A binder for the bacterial thiol reductase thioredoxin must grip a site made largely of loops, where exposed backbone groups lie among nonpolar side chains and acidic ones. The chemical problem is to cover the nonpolar surface while replacing the hydrogen bonds that the polar groups would otherwise make with water.

The target sequence is: MQFKIPISYRQNSKRRFENMIKVLEKLEDFVAIIKEDKNVLVDFYATWCGPCRMMGRVMEEIEDEEKDITFLKVDTDEFPEIAQQFGVMSIPMMVPFKNGTRVHAVIDGAKEEVIMGALPEETFKEVLNDTFRA

The starting design, a 74-residue minibinder, is: QLKRNLSPKRKRYYKFQIINAFYNYEAGYRPPKQREFLKELVKRLSEAFSEEDLDEFFTEEEKELYYKYLKKLQ

Here is the predicted structure of the unmutated complex.
Amino acid sequence: MQFKIPISYRQNSKRRFENMIKVLEKLEDFVAIIKEDKNVLVDFYATWCGPCRMMGRVMEEIEDEEKDITFLKVDTDEFPEIAQQFGVMSIPMMVPFKNGTRVHAVIDGAKEEVIMGALPEETFKEVLNDTFRA
Amino acid sequence: QLKRNLSPKRKRYYKFQIINAFYNYEAGYRPPKQREFLKELVKRLSEAFSEEDLDEFFTEEEKELYYKYLKKLQ
Repeated sequence: MQFKIPISYRQNSKRRFENMIKVLEKLEDFVAIIKEDKNVLVDFYATWCGPCRMMGRVMEEIEDEEKDITFLKVDTDEFPEIAQQFGVMSIPMMVPFKNGTRVHAVIDGAKEEVIMGALPEETFKEVLNDTFRA
Repeated sequence: QLKRNLSPKRKRYYKFQIINAFYNYEAGYRPPKQREFLKELVKRLSEAFSEEDLDEFFTEEEKELYYKYLKKLQ
């Protein structure tokens, strides 16, 4: 079976739907995405947060290189109960999951509960490799 | 506690954590128990960073912000 797949910079998001940046819209989708996708990085953010917007741009710049990782963005103003459940005291805060199970982030060879704060692109890619692919 | 042998990468990561938390506080982000969180973070950072580390890893703006919260959260 063959069907036309539109490819443009606007359609780049369409080619990435299954393995890339997802914005949480409903609470039940949170658990479903974490269980469905092999590697999920949950990104707690808010629209007023400058460093969060910077991390969003970093994720957009690297998503073609990191197709095996789903970036699940959770707005802490829309989902305060999820944010409280995860103890989100500062944003951005990112939580890695592998095969439906929360794992430690690996930062400079050490295990961390979460990735806290905005990271430069090269540092972020190192952390993703060490956390998901080591 | 004071003799933690932190790599430059880990010091830079801790700096990002505290500066980011300060910016959240400046923006009005107030989750439950945030003040206790910030006090602990400032304390750990003050123990891990020497005066020389502050000069190496912090911009002047970041140092001013750090000292502001060090004083405010005592």

Its first helix runs from the target's Asp108 and Glu126, past Met116, to Ser90 and Ile91. The following loop and second helix meet the target around Trp48 and Met89. All structures and outcomes here come from computation, and none from laboratory measurement. Every substitution is made in the binder, and each design is compared with the current lead, initially the starting design.

## Design 1: positions 9, 24 and 37

This design changes lysine 9 to arginine, asparagine 24 to tryptophan and phenylalanine 37 to leucine. On the target, Lys9 forms a salt bridge with Glu126, Asn24 hydrogen-bonds to Ser90 and the Ile91 backbone, and Phe37 rests against Met89 and Ser90. The result is a predicted loss. The binder can no longer be placed reliably, perhaps because tryptophan is too bulky for a small polar site, though any of the substitutions could contribute.

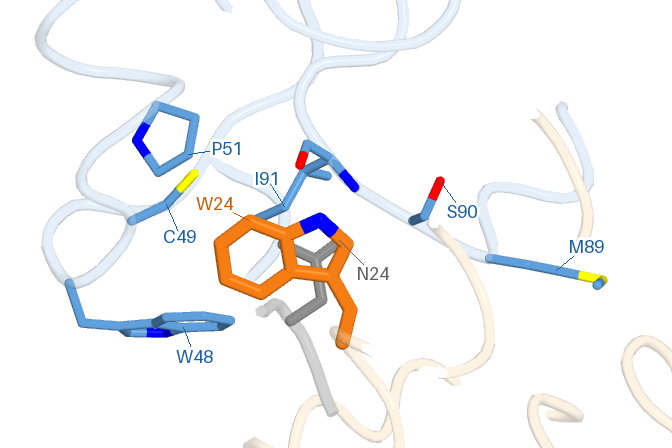
Asparagine 24 to tryptophan, with the old side chain in gray, the new one in orange and target residues, including Trp48, Ser90 and Ile91, in blue. These views use one predicted model apiece and draw its polar contacts as dashes; the discussion ignores those that don't recur across predictions.

## Design 2: position 29

Tyr29 lies in the binder's loop against the target's Trp48 and Met89, and hydrogen-bonds to the Val88 backbone. Changing tyrosine 29 to phenylalanine is predicted to be harmless, and the lead stays. The ring keeps its packing and also touches target Ser90, which may offset the lost hydrogen bond.

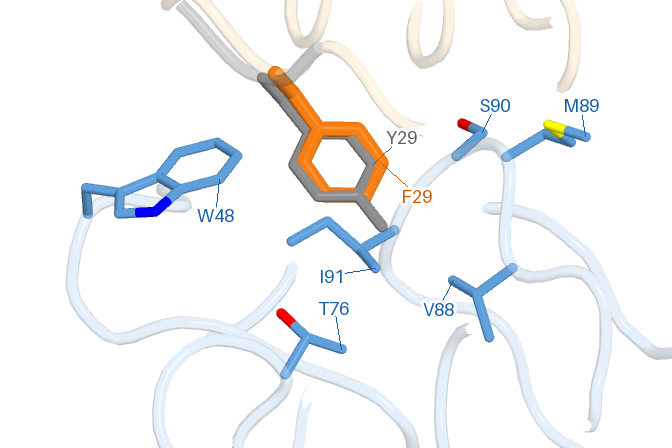
Tyrosine 29 to phenylalanine, with target Trp48, Val88, Met89 and Ser90.

## Design 3: position 24

Changing asparagine 24 to serine, on its own, replaces the amide that bonds to target Ser90 and Ile91. The calculation disfavors it and finds no dependable binding arrangement. An amide can donate and accept hydrogen bonds through separate atoms, and serine's shorter hydroxyl side chain probably cannot reach the same partners.

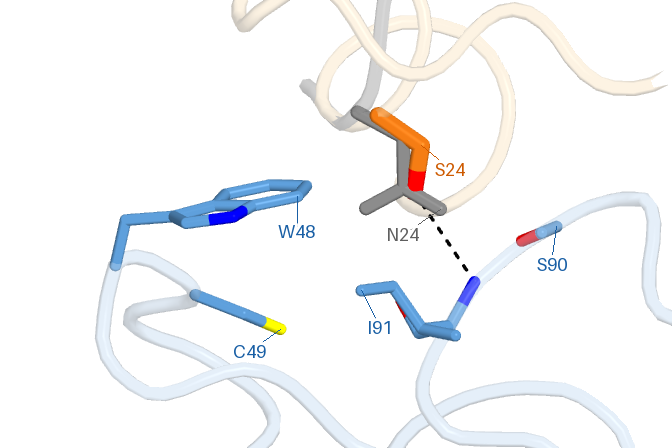
Asparagine 24 to serine, with target Ser90 and Ile91.

## Design 4: positions 13 and 16

Two substitutions fall in the first helix, tyrosine 13 to proline and phenylalanine 16 to histidine. Tyr13 packs against target Ile107 and Leu119 and bonds to the backbone of Val114 and Met116, while Phe16 only grazes Ala118 and Pro120. The design ranks about level with the lead and is not adopted.

Neither new residue holds a consistent contact. The binder's Arg10 gains a salt bridge to target Asp108 but loses its bond to the Ile107 backbone, and binder Asn24 loses its bond to Ser90. Proline usually disturbs a helix, and the contacts do not readily explain this tolerance.

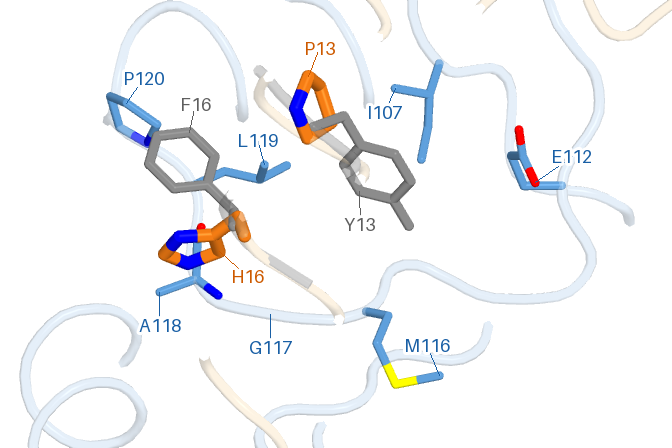
Tyrosine 13 to proline and phenylalanine 16 to histidine, with target Ile107, Met116, Leu119 and Pro120.

## Design 5: positions 24 and 31

Here the substitutions are asparagine 24 to histidine and proline 31 to phenylalanine. Asn24 bonds to target Ser90 and Ile91, and Pro31 leans on Met89. The pair is predicted to impair binding, and the binder's placement becomes uncertain. Histidine may not match the amide's geometry, or the loop may need proline's rigidity.

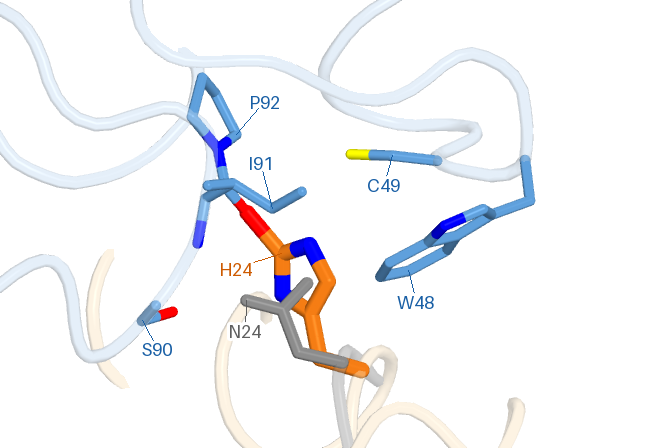
Asparagine 24 to histidine, with target Trp48, Ser90 and Ile91.

## Design 6: position 33

Lys33, in the loop just before the second helix, only brushes target Met89. Changing lysine 33 to glycine brings a predicted gain, and this design becomes the current lead. The contact remains marginal and does not explain the gain. Glycine may let the backbone turn more easily.

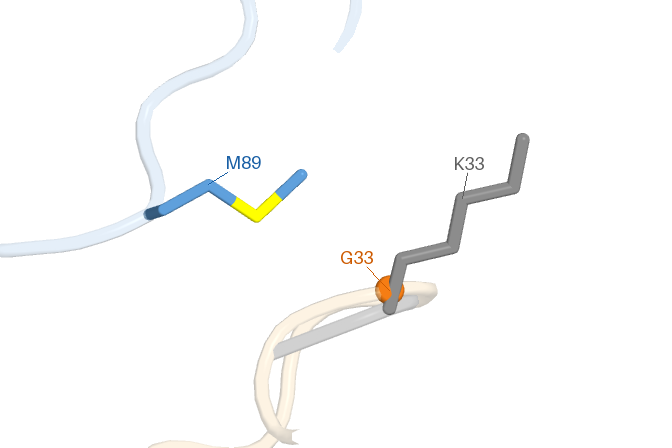
Lysine 33 to glycine, with target Met89.

## Design 7: position 34

Gln34, in the second helix, hydrogen-bonds to the backbone of target Met89. The substitution of glutamine 34 to valine ranks better and is carried forward. Valine makes only glancing contact with Met89. Farther away, target Asp108 gains a salt bridge with binder Lys9 and loses a hydrogen bond with binder Ser7. The glutamine's bond appears dispensable, but the source of the gain is unclear.

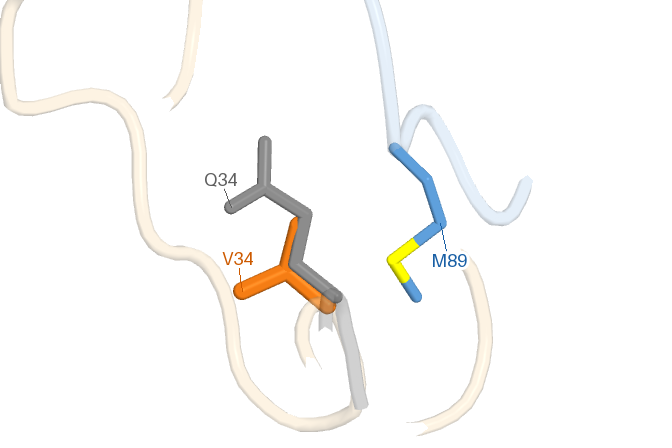
Glutamine 34 to valine, with target Met89.

## Design 8: positions 9, 13 and 24

This design combines lysine 9 to leucine, tyrosine 13 to aspartate and asparagine 24 to tyrosine. On the target, Lys9 pairs with Asp108 and Glu126, Tyr13 contacts Ile107, Met116 and Leu119, and Asn24 bonds to Ser90 and Ile91. A large predicted loss follows, with no trustworthy model of the complex. Removing a positive charge and adding a negative one near an acidic patch may compound the loss of the amide, but the effects cannot be separated.

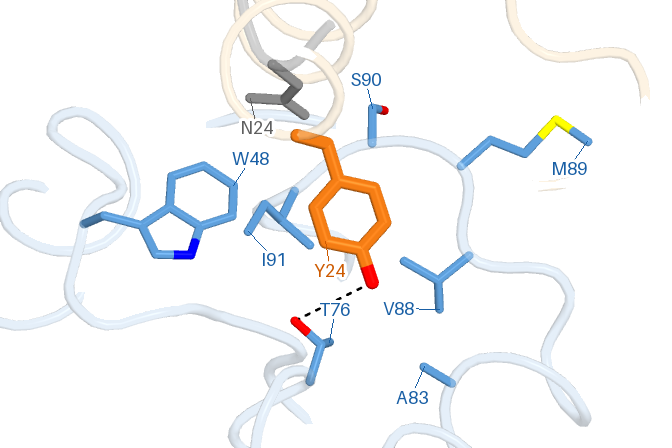
Asparagine 24 to tyrosine, with target Trp48, Met89, Ser90 and Ile91.

## Design 9: position 20

Asn20 sits one helical turn from Asn24 and also bonds to target Ser90 and the Ile91 backbone. Changing asparagine 20 to threonine is predicted to be harmful. Threonine only skims Ser90, Ile91 and Pro92, so its short, branched side chain seems unable to supply the amide's hydrogen bonds.

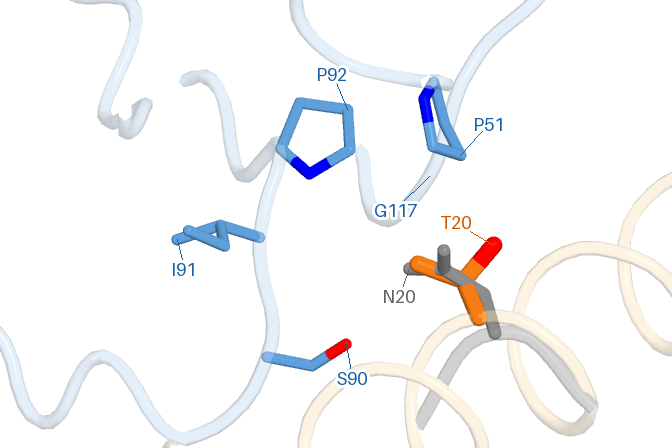
Asparagine 20 to threonine, with target Ser90, Ile91 and Pro92.

## Design 10: positions 16, 17 and 45

The substitutions are phenylalanine 16 to isoleucine, glutamine 17 to lysine and leucine 45 to valine. Gln17 lies against target Met116, while Phe16 and Leu45 have no lasting target contact. Together they are predicted to improve binding, and all three enter the lead.

Ile16 now packs against target Gly117, Lys17 stays on Met116, and Val45 still has no steady contact. Binder Arg10 and Tyr13 add packing with target Ala110 and Glu112, respectively, and target Asp108 trades its salt bridge with Lys9 for a hydrogen bond with Ser7. The helix may sit more snugly, though no single substitution can be credited.

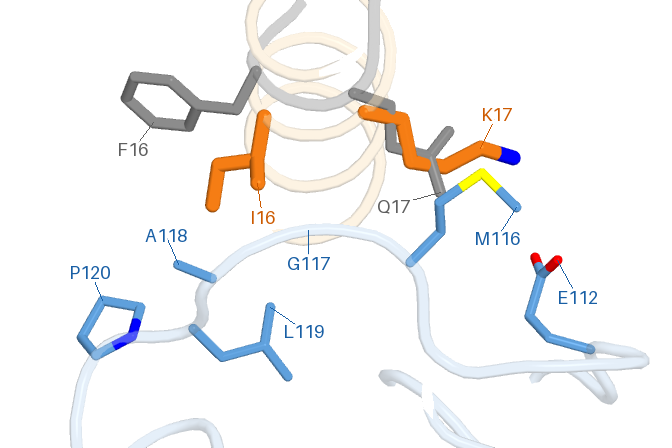
Phenylalanine 16 to isoleucine and glutamine 17 to lysine, with target Glu112, Met116, Gly117 and Leu119.

## Design 11: positions 12 and 29

Arginine 12 to glutamine is paired with tyrosine 29 to phenylalanine. Arg12 makes no regular target contact, and Tyr29 still touches the target's Trp48, Val88 and Met89. The calculation favors this design, making it the current lead. Phe29 again exchanges the Val88 bond for packing with Ser90, and Gln12 finds no partner. Because Phe29 alone was neutral earlier, the gain may depend on Gln12 or on the substitutions adopted since.

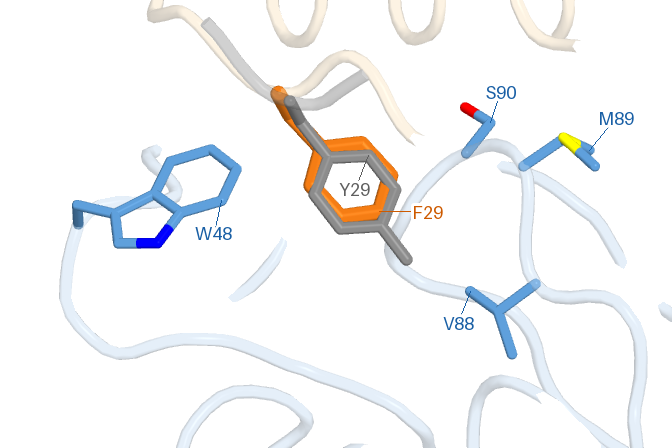
Tyrosine 29 to phenylalanine, with target Trp48, Val88, Met89 and Ser90.

## Design 12: position 17

Lys17 packs against target Met116. Changing lysine 17 to alanine leaves predicted binding essentially unchanged, and the lead keeps lysine. Alanine still reaches Met116, which suggests that this contact needs neither length nor charge.

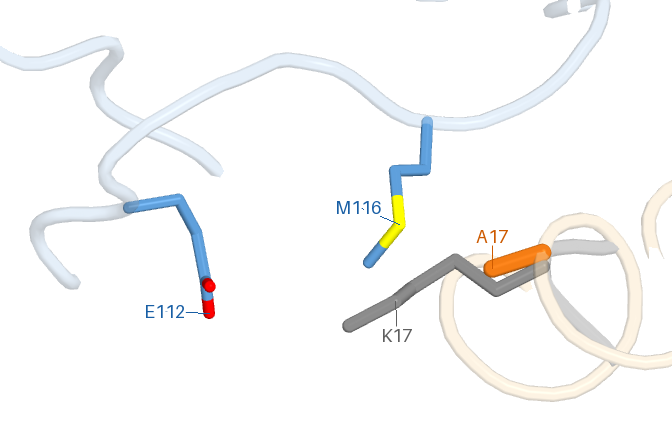
Lysine 17 to alanine, with target Glu112 and Met116.

## Design 13: positions 7 and 29

This design changes serine 7 to proline and phenylalanine 29 to tyrosine. Ser7 hydrogen-bonds to target Asp108, and Phe29 contacts Trp48, Met89 and Ser90. It ranks worse. Pro7, lacking a hydroxyl, loses Asp108, while Tyr29 regains the Val88 bond and leaves Ser90. Binder Asn20, which in the current lead touches target Pro51 and bonds to the Ala118 backbone, returns to Ser90 and Ile91. The lost Asp108 bond is a plausible cost, but Design 7 ranks better despite losing it, so the cause remains open.

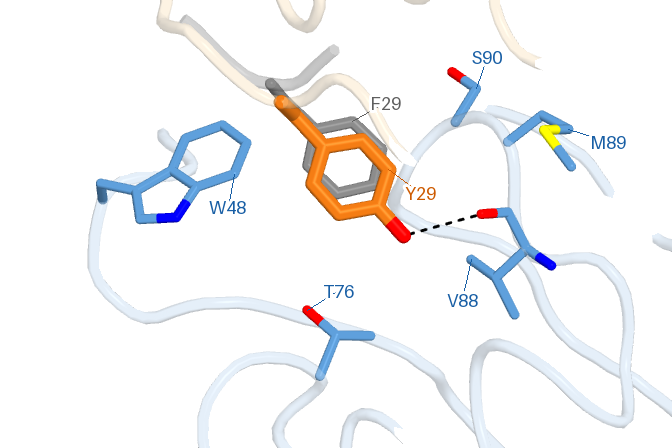
Phenylalanine 29 to tyrosine, with target Trp48, Val88, Met89 and Ser90.

## Design 14: position 32

Pro32, in the binder's loop, has only slight contact with target Met89. Changing proline 32 to methionine gives a predicted loss. Methionine makes no closer contact, and binder Asn20 again shifts to target Ser90 and Ile91. Proline may matter because it holds the loop in shape.

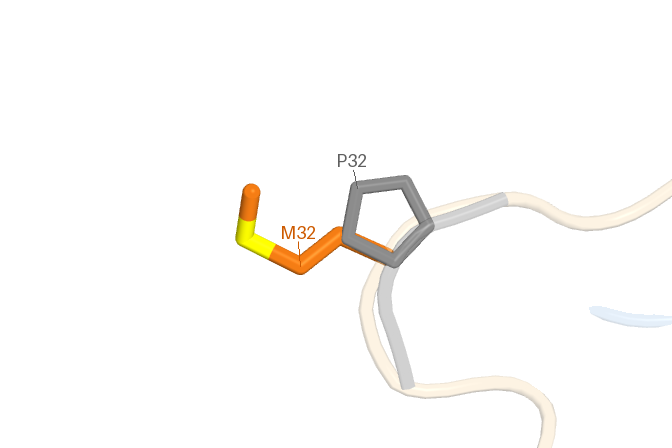
Proline 32 to methionine, with no target residue near enough to be drawn.

## Design 15: position 37

From the second helix, Phe37 covers the target's Met89, Ser90 and Met116. The substitution of phenylalanine 37 to serine is predicted to impair binding severely. Serine retains only the Met89 contact. The ring probably bridges the two target methionines, burying nonpolar surface that a small polar residue leaves open.

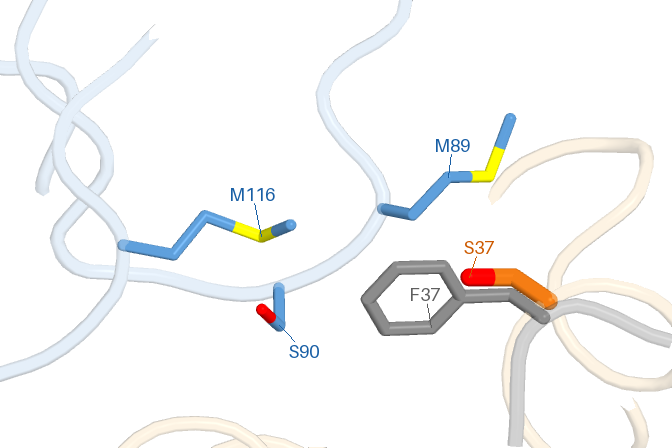
Phenylalanine 37 to serine, with target Met89, Ser90 and Met116.

## Design 16: positions 23, 33 and 34

The substitutions are tyrosine 23 to arginine, glycine 33 to lysine and valine 34 to aspartate. Tyr23 grazes target Pro51, and the other two lightly touch Met89. The calculation strongly disfavors the combination. Arg23 has no stable contact, Lys33 and Asp34 remain marginal, and binder Asn20 moves back to target Ser90 and Ile91. Restoring lysine undoes an earlier predicted gain, and charge may suit the surroundings of Met89 poorly, but these small contact changes do not account for so large a loss.

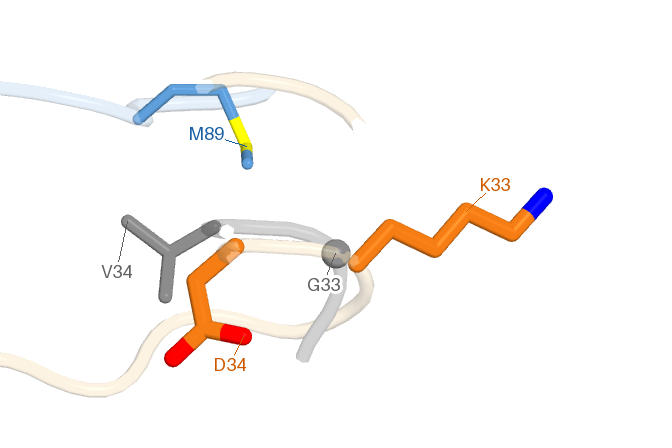
Glycine 33 to lysine and valine 34 to aspartate, with target Met89.

## What the predictions favor

Design 11 ranks best overall, far above the start, and its interface is predicted with confidence. It carries the new residues Gln12, Ile16, Lys17, Phe29, Gly33, Val34 and Val45.

Its sequence is: QLKRNLSPKRKQYYKIKIINAFYNYEAGFRPPGVREFLKELVKRVSEAFSEEDLDEFFTEEEKELYYKYLKKLQ

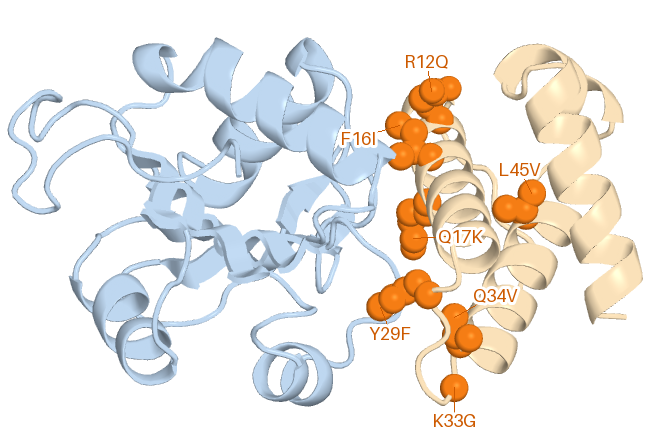
The whole final complex, with the target in pale blue, the binder in pale orange and side chains that differ from the start as orange spheres.

The predictions favor amides at binder positions 20 and 24, where they can bond to the target's Ser90 and the exposed backbone of Ile91 or Ala118. Every design that replaces either asparagine ranks worse. They also favor a large nonpolar ring at position 37, across target Met89 and Met116, and an aromatic ring at position 29 against Trp48, where the hydroxyl is dispensable.

Near the target's acidic Asp108, Glu112 and Glu126, the best design keeps Ser7, Lys9 and Arg10, although none is tested alone. Binder Ile16 adds packing against target Gly117 and Leu119, while positions 13 and 17 appear more tolerant. Around target Met89, the calculation prefers binder Pro32, Gly33 and Val34, possibly for the shape they give the chain.

The substitutions to avoid, on these predictions, are those that shorten or enlarge the two asparagines, put a small polar residue at position 37 or remove Pro32. More tentatively, the calculation disfavors adding charge beside the target's Met89 or negative charge near its acidic patch.